Student: The target is a 3-hydroxyacyl-ACP dehydratase FabZ family protein from Microbulbifer.

Target sequence: MYKTIDIRELIPHREPFLLIDQIVDYSPGVALHAQRSVSESDYWFKGHFPGFPIMPGVLVTEALAQSCAAFLALEAKSITDTQKLAADQVYVLLHSDIKFPKAVFPGAPLELRVKIVSDSDAFREFKVQALQSGKICARGTLKVSATSLQAVDHTKAQPA

Starting minibinder: MSFEEKREESLRQLAEIAEEAKARNDPFVELDYDEFYLQIENAESIDELEEIMEAIEEWFMPN

This is the structural model for those sequences.
């Protein structure tokens, strides 16, 4: 069962910007289903919006992107029965085209479904959906690309 | 068209889309089919059914 996988071993994201809790299901080469508890205590509800808690669509999109990264990390581990993992790689979002048919409220878990549809050297493309209580809250496509942490200039990222 | 007629049409369309995806060897079509089937069963309006059918077409559309 995929729920015992430690997400922090799959993707580099950490609190307060780790937005998926567990892997519910994984279909190698095809798809992944991740889940996130959505609590009134999540930090964004203080400001989005006072008295009217709605999870921001941009954070739903980020949770979907992290689910894509988790899928790709599991793909890499499956290959490494004979090969080493690329331990210094992260996935960055290149493009998103997401619709938000329904708002996401605290209470019920957010279900995150991602399906790979294109896998090239330049990027990976996914069809994505987020659901809460069986209702589509977000859907569309994401493109992500791998980048090496060594290729990123850590000494020039942002002035202090 | 009534809501119930639209729901039954949506289920027929889902079955056709799933059969086409299966015919081109799209893996795990059965798991996706069950999930979309439940979404259609739980829909509460024609507008919601239309949103679900757009999502189904988007999800299964070939690359």
């Amino acid at each position: 069962m995929y729920k015992t996988i430690d997400i922090r071993e799959l993707i580099p994201h950490r609190e307060p910007f780790l937005l998926i809790d567990q892997i519910v299901d994984y279909s190698p080469g095809v798809a992944l289903h991740a889940q996130r508890s959505v609590s009134e205590s999540d930090y964004w509800f203080k400001g989005h919006f006072p008295g009217f808690p709605i999870m921001p669509g941009v954070l739903v999109t980020e949770a979907l992107a992290q689910s894509c990264a988790a899928f790709l990390a599991l793909e890499a581990k499956s290959i490494t029965d004979t090969q080493k993992l690329a331990a210094d790689q992260v996935y960055v979002l290149l493009h998103s085209d997401i619709k938000f048919p329904k708002a996401v409220f605290p209470g019920a878990p957010l279900e995150l479904r991602v399906k790979i549809v294109s896998d090239s050297d330049a990027f990976r493309e996914f069809k994505v959906q987020a659901l809460q209580s069986g209702k589509i809250c977000a859907r569309g496509t994401l493109k992500v690309s791998a980048t090496s942490l060594q290729a990123v200039d850590h000494t020039k990222a942002q002035p202090a | 068209m009534s809501f119930e007629e639209k729901r039954e049409e949506s289920l027929r369309q889902l079955a056709e889309i799933a059969e086409e995806a299966k015919a081109r060897n799209d893996p795990f079509v059965e798991l996706d089919y069950d999930e979309f089937y439940l979404q259609i069963e739980n829909a509460e309006s024609i507008d919601e059914l239309e949103e679900i059918m757009e999502a189904i077409e988007e999800w299964f559309m070939p690359n």

All structures and binding outcomes here are computed predictions, not experimental measurements.

Round one puts serine in place of the binder's Glu35, isoleucine in place of Phe36 and arginine in place of Glu48. What happens?

Tutor: The variant is expected to be a weaker binder. Originally, Glu35 and Phe36, in the second helix, rest against the target's Arg113 and Gln129, while Glu48, in the third, forms a salt bridge with its Lys135. Smaller side chains and a reversed charge could disrupt these contacts, but the variant has no reliable placement to inspect.

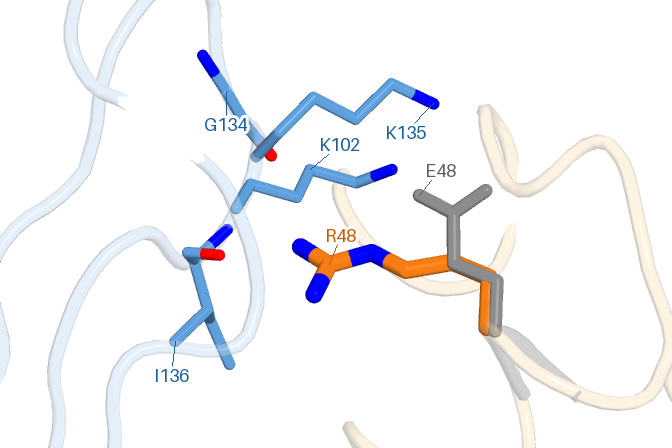
Arginine in place of Glu48, overlaid on the earlier pose near Lys102 and Lys135, with the old side chain gray, the new orange and target residues blue. These views use one predicted model apiece and draw its polar contacts as dashes; only those that persist from model to model count as bonds in the text.

Student: Round two has methionine in place of Glu35, glycine in place of Ala43 and again arginine in place of Glu48.

Tutor: Predicted binding is about the same, so the starting design remains the running best. Met35 trades the target's Arg113 for its hydrophobic Leu131 and Ile136, while binder positions 43 and 48 lose touch with Lys135. Gains and losses may cancel, and Arg48 appears tolerable in this company.

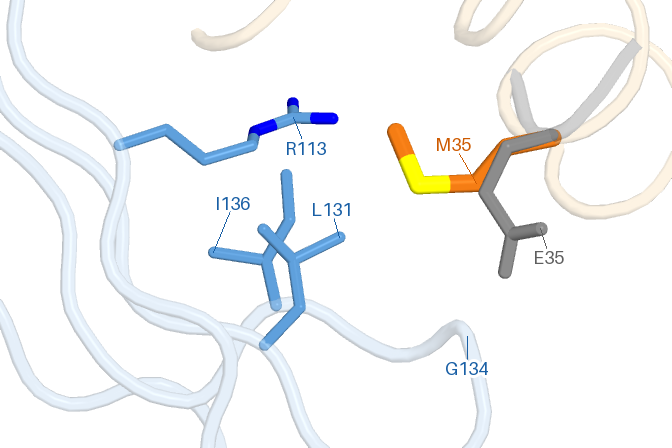
Methionine in place of Glu35 near target Arg113, Leu131 and Ile136, with the old binder overlaid on the new pose.

Student: What about leucine in place of Phe28, glutamine in place of Glu30 and phenylalanine in place of Trp59 in round three?

Tutor: Expect a weaker binder, with no dependable pose. The binder's Phe28 normally lies against target Ser27 and Val30, and its Glu30 makes no lasting contact. Trp59, in the third helix, spans the target strands at Arg113 to Lys115 and Lys127 to Gln129, with a backbone hydrogen bond to Lys115. That reach makes it a suspect, though the swaps cannot be separated here.

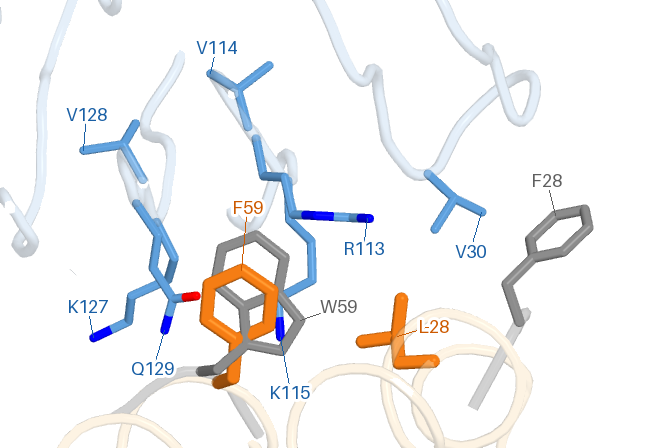
Phenylalanine in place of Trp59 and leucine in place of Phe28, with target Val30, Arg113 to Lys115 and Lys127 to Gln129.

Student: Round four brings threonine in place of Phe36, tyrosine in place of Glu58 and histidine in place of Trp59.

Tutor: This is expected to be a much weaker binder, and its position is uncertain. Two large aromatic side chains shrink, and the binder loses the charge with which Glu58 pairs with target Arg139. Any of these could contribute.

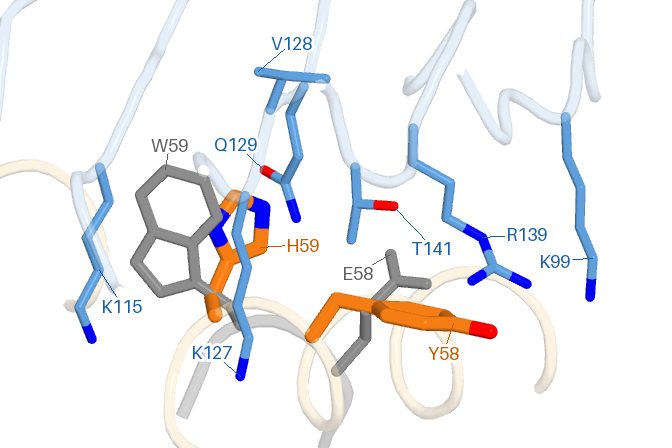
Histidine in place of Trp59 and tyrosine in place of Glu58, overlaid on the earlier pose near target Lys115, Lys127 and Arg139.

Student: And tryptophan in place of Phe60, alone, in round five?

Tutor: It should bind about equally well, by prediction, and is not kept. Either ring only grazes the target's Lys115 and Lys127, so the extra bulk probably finds little to grip. A backbone hydrogen bond appears between binder Ala55 and target Gln129, without a clear benefit.

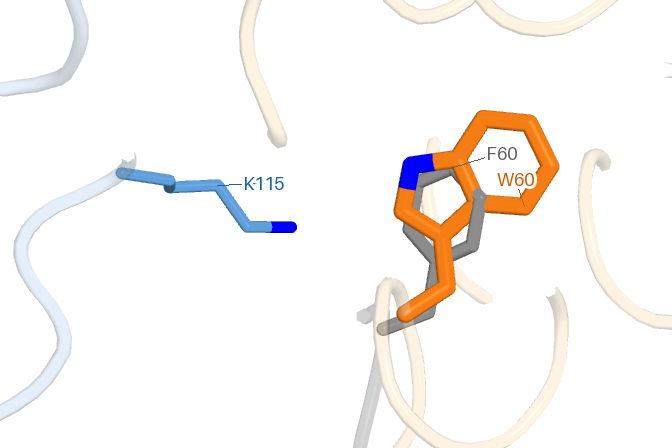
Tryptophan in place of Phe60, beside target Lys115.

Student: Round six tries glutamate in place of Pro27, lysine in place of Ala55 and arginine in place of Glu58.

Tutor: A far weaker binder is expected, with no trustworthy pose. Pro27, in a binder loop, had leaned on target Val30, and Ala55 had brushed Gln129, Ile136 and Arg139. Putting positive charges at 55 and 58 plausibly turns attraction to Arg139 into repulsion, though losing the proline may also matter.

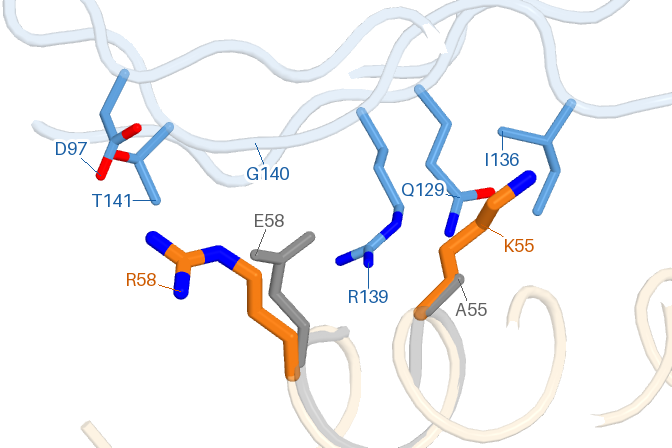
Arginine in place of Glu58 and lysine in place of Ala55, overlaid on the earlier pose near target Gln129, Ile136 and Arg139.

Student: In round seven, it is phenylalanine in place of Leu31, asparagine in place of Glu44 and glutamine in place of Glu51.

Tutor: The predictions make it a weaker binder and cannot place it securely. Leu31 and Glu44 had only skimmed the target's Asp25 and Lys135, whereas Glu51 lay against its Pro101 and formed a salt bridge with Arg139. Neutral glutamine cannot supply that charge pairing, which is one possible cause.

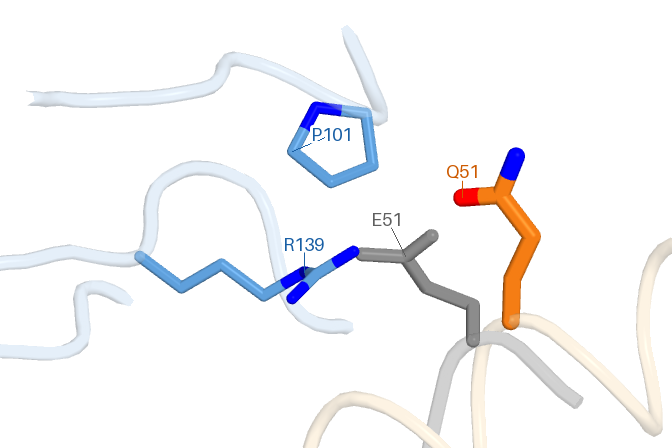
Glutamine in place of Glu51, with target Pro101 and Arg139.

Student: How does round eight go, with just glutamine in place of Ala55?

Tutor: That too is expected to be a weaker binder, leaving the starting design as the running best. Alanine sits where the third helix passes the target's Gln129, Ile136 and Arg139. No convincing pose emerges for glutamine, but I infer there is little room for a longer side chain, which also fits the lysine variant.

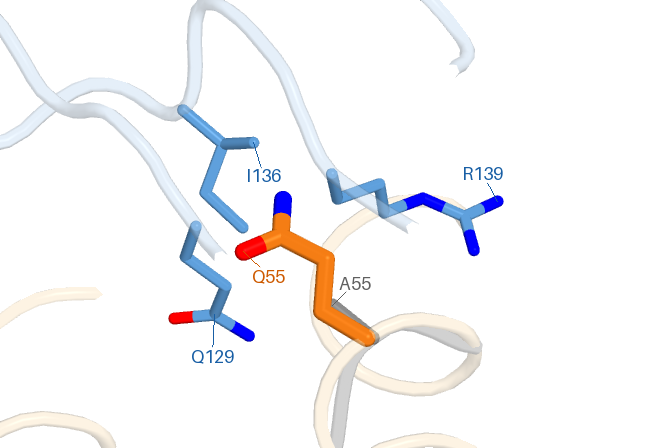
Glutamine in place of Ala55, overlaid on the earlier pose near target Gln129, Ile136 and Arg139.

Student: Round nine combines arginine in place of Ala21, glutamine in place of Leu31 and methionine in place of Gln39.

Tutor: The result is expected to be a stronger binder, and it becomes the running best with all three swaps. Position 21 stays off the interface, and 31 still only brushes target Asp25. Met39, in the second helix, meets the target's Leu131 and Ile136 as glutamine did, but its nonpolar chain may suit them better. Binder Ala55 gains a backbone hydrogen bond to Gln129, while Asp26 loses its salt bridge to Lys115 and Asn63 its hydrogen bond to Val117. No single swap can claim the gain.

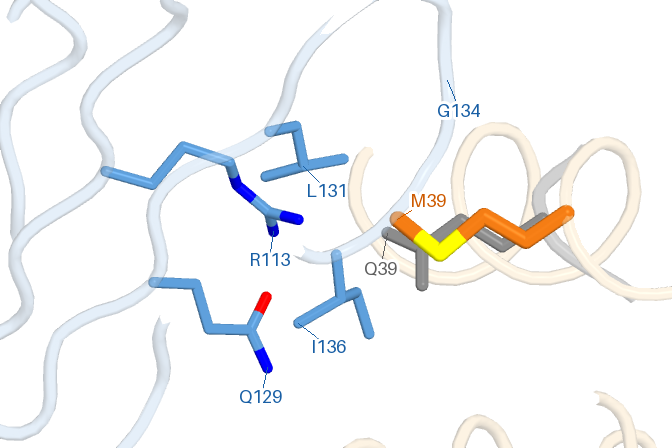
Methionine in place of Gln39, with target Gln129, Leu131 and Ile136.

Student: What does phenylalanine in place of Trp59 do by itself in round ten?

Tutor: It leaves what is expected to be a much weaker binder, lacking a reliable pose. This time the loss belongs to one swap. Phenylalanine is aromatic too, but probably cannot cover the target strands around Lys115 and Lys127 as tryptophan's double ring does.

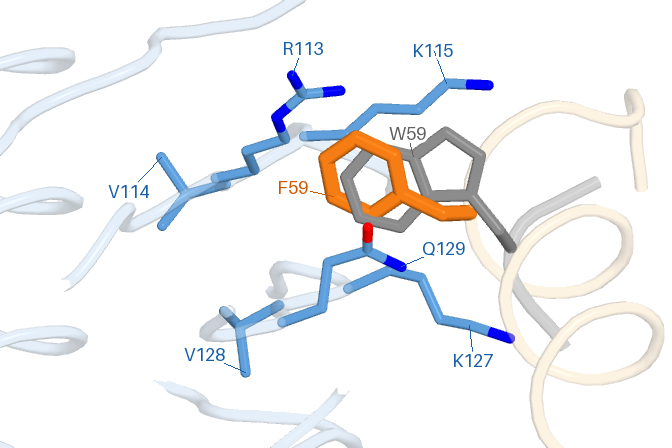
Phenylalanine in place of Trp59, with target Arg113 to Lys115 and Lys127 to Gln129.

Student: Round eleven takes leucine in place of Phe28 on its own.

Tutor: Here a stronger binder is expected, and Leu28 joins the running best. Phenylalanine at this loop position touches the target's Ser27, Val30 and Ala31, while leucine keeps only Val30. The contacts do not explain the gain, though a smaller hydrophobic group may fit more comfortably. In hindsight, this swap probably did not cause round three's loss.

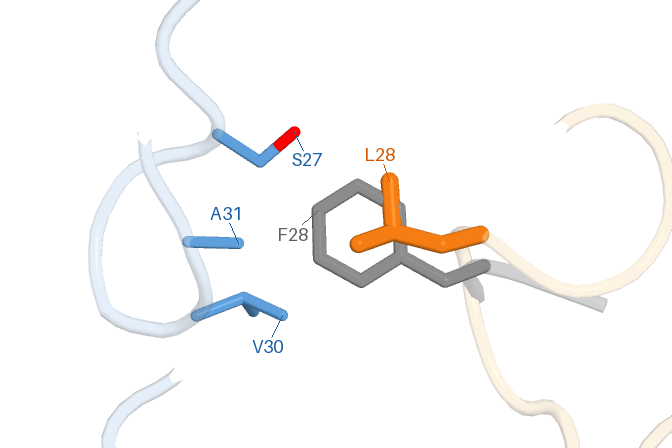
Leucine in place of Phe28, with target Ser27, Val30 and Ala31.

Student: Round twelve uses glycine in place of Pro27, glutamine in place of Glu35 and phenylalanine in place of Trp59.

Tutor: Much weaker binding is expected, and the pose is unresolved. The swaps remove the proline ring that meets target Val30 and the charge that now pairs Glu35 with Arg113. Losing Trp59 could be enough, however, so we learn little about the other two.

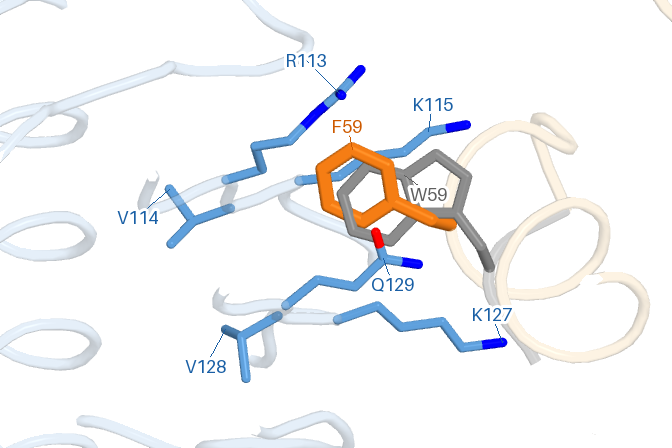
Phenylalanine in place of Trp59, near target Arg113, Lys115, Lys127 and Gln129.

Student: And in round thirteen, phenylalanine in place of Trp59 alone, now with Leu28 present?

Tutor: Again it is expected to be a far weaker binder that cannot be placed with confidence. Leu28 apparently cannot make up for tryptophan's broad contact with the target strands.

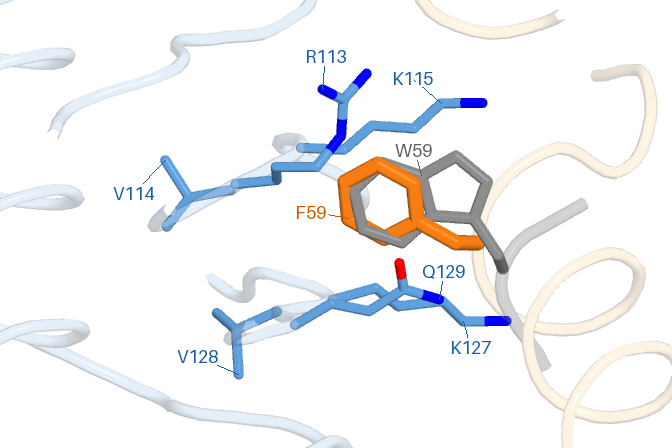
Phenylalanine in place of Trp59, beside target Val114, Lys115, Lys127 and Val128.

Student: Round fourteen has phenylalanine in place of Leu28, isoleucine in place of Phe36 and alanine in place of Glu54.

Tutor: The expectation is a much weaker binder. Positions 28 and 36 lose their hold on target Val30 and Gln129, respectively. Ala54 merely grazes Arg139, where glutamate made a salt bridge, and binder Glu58 loses a hydrogen bond to the backbone of Gly140. The damage is spread out, so its source is unclear.

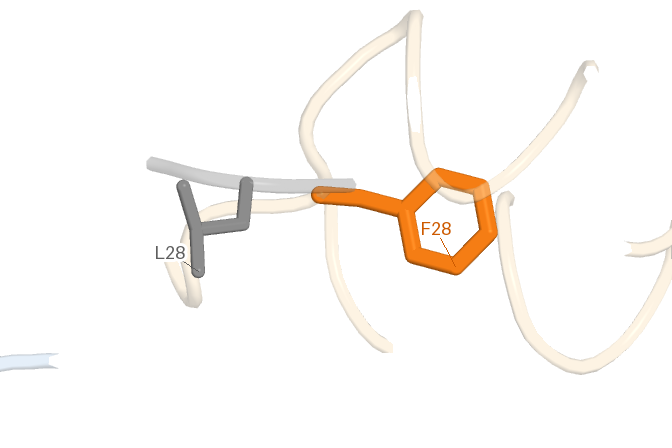
Phenylalanine in place of Leu28, with the old binder overlaid on the new pose and no target residue near enough to draw.

Student: What follows from only glycine in place of Pro27 in round fifteen?

Tutor: A weaker binder is expected. Proline rests against the target's Val30, whereas glycine makes no steady contact. The ring probably provides both a small hydrophobic surface and stiffness for the loop.

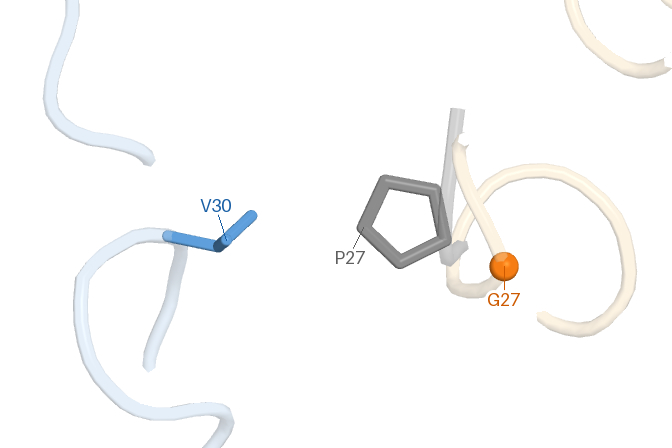
Glycine in place of Pro27, beside target Val30.

Student: Round sixteen puts glycine in place of Asn25, isoleucine in place of Met39 and glycine in place of Ala55.

Tutor: This is expected to be a stronger binder, and all three swaps enter the running best. Loop position 25 remains clear of the target. Ile39 keeps the hydrophobic contact with Leu131 and Ile136, Gly55 keeps the backbone hydrogen bond to Gln129, and binder Glu48 newly touches Lys102. Glycine may let the helix settle closer, consistent with the trouble longer side chains have at 55, but its contribution is not isolated.

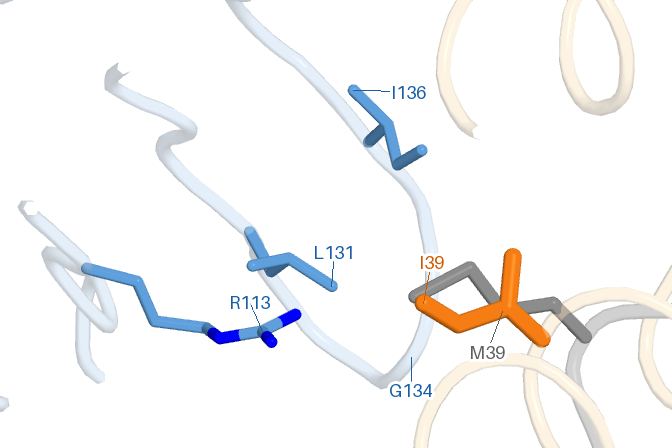
Isoleucine in place of Met39, with target Leu131, Gly134 and Ile136.

Student: Which design is best overall?

Tutor: That one, which is expected to be a much stronger binder than the start and has a confidently predicted interface. It carries Arg21, Gly25, Leu28, Gln31, Ile39 and Gly55.

Final sequence: MSFEEKREESLRQLAEIAEERKARGDPLVEQDYDEFYLIIENAESIDELEEIMEGIEEWFMPN

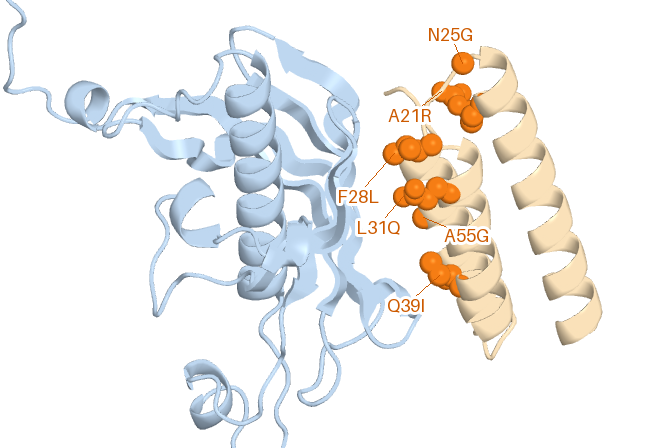
The whole final complex, with the target pale blue, the binder pale orange and side chains that differ from the start as orange spheres.

Student: So what does this target want from a binder?

Tutor: The predictions most clearly favor tryptophan at binder position 59, lying across the target strands around Lys115 and Lys127. Single swaps also support proline at 27 and leucine over phenylalanine at 28, both against target Val30, and a small residue at 55, where the backbone bonds to Gln129.

With less certainty, since the evidence comes from combined swaps, they favor a nonpolar side chain at 39 against Leu131 and Ile136, phenylalanine at 36 against Gln129, and glutamates at 51, 54 and 58 around Arg139. In the final model, binder Asp32 and Glu35 also pair with Arg113, Glu44 and Glu48 with Lys135, and Glu48 with Lys102, although 35 and 48 seem more tolerant of change.

The predictions argue against shrinking Trp59, loosening the loop at Pro27, crowding position 55, or removing or reversing the negative charges that face the target's Arg139.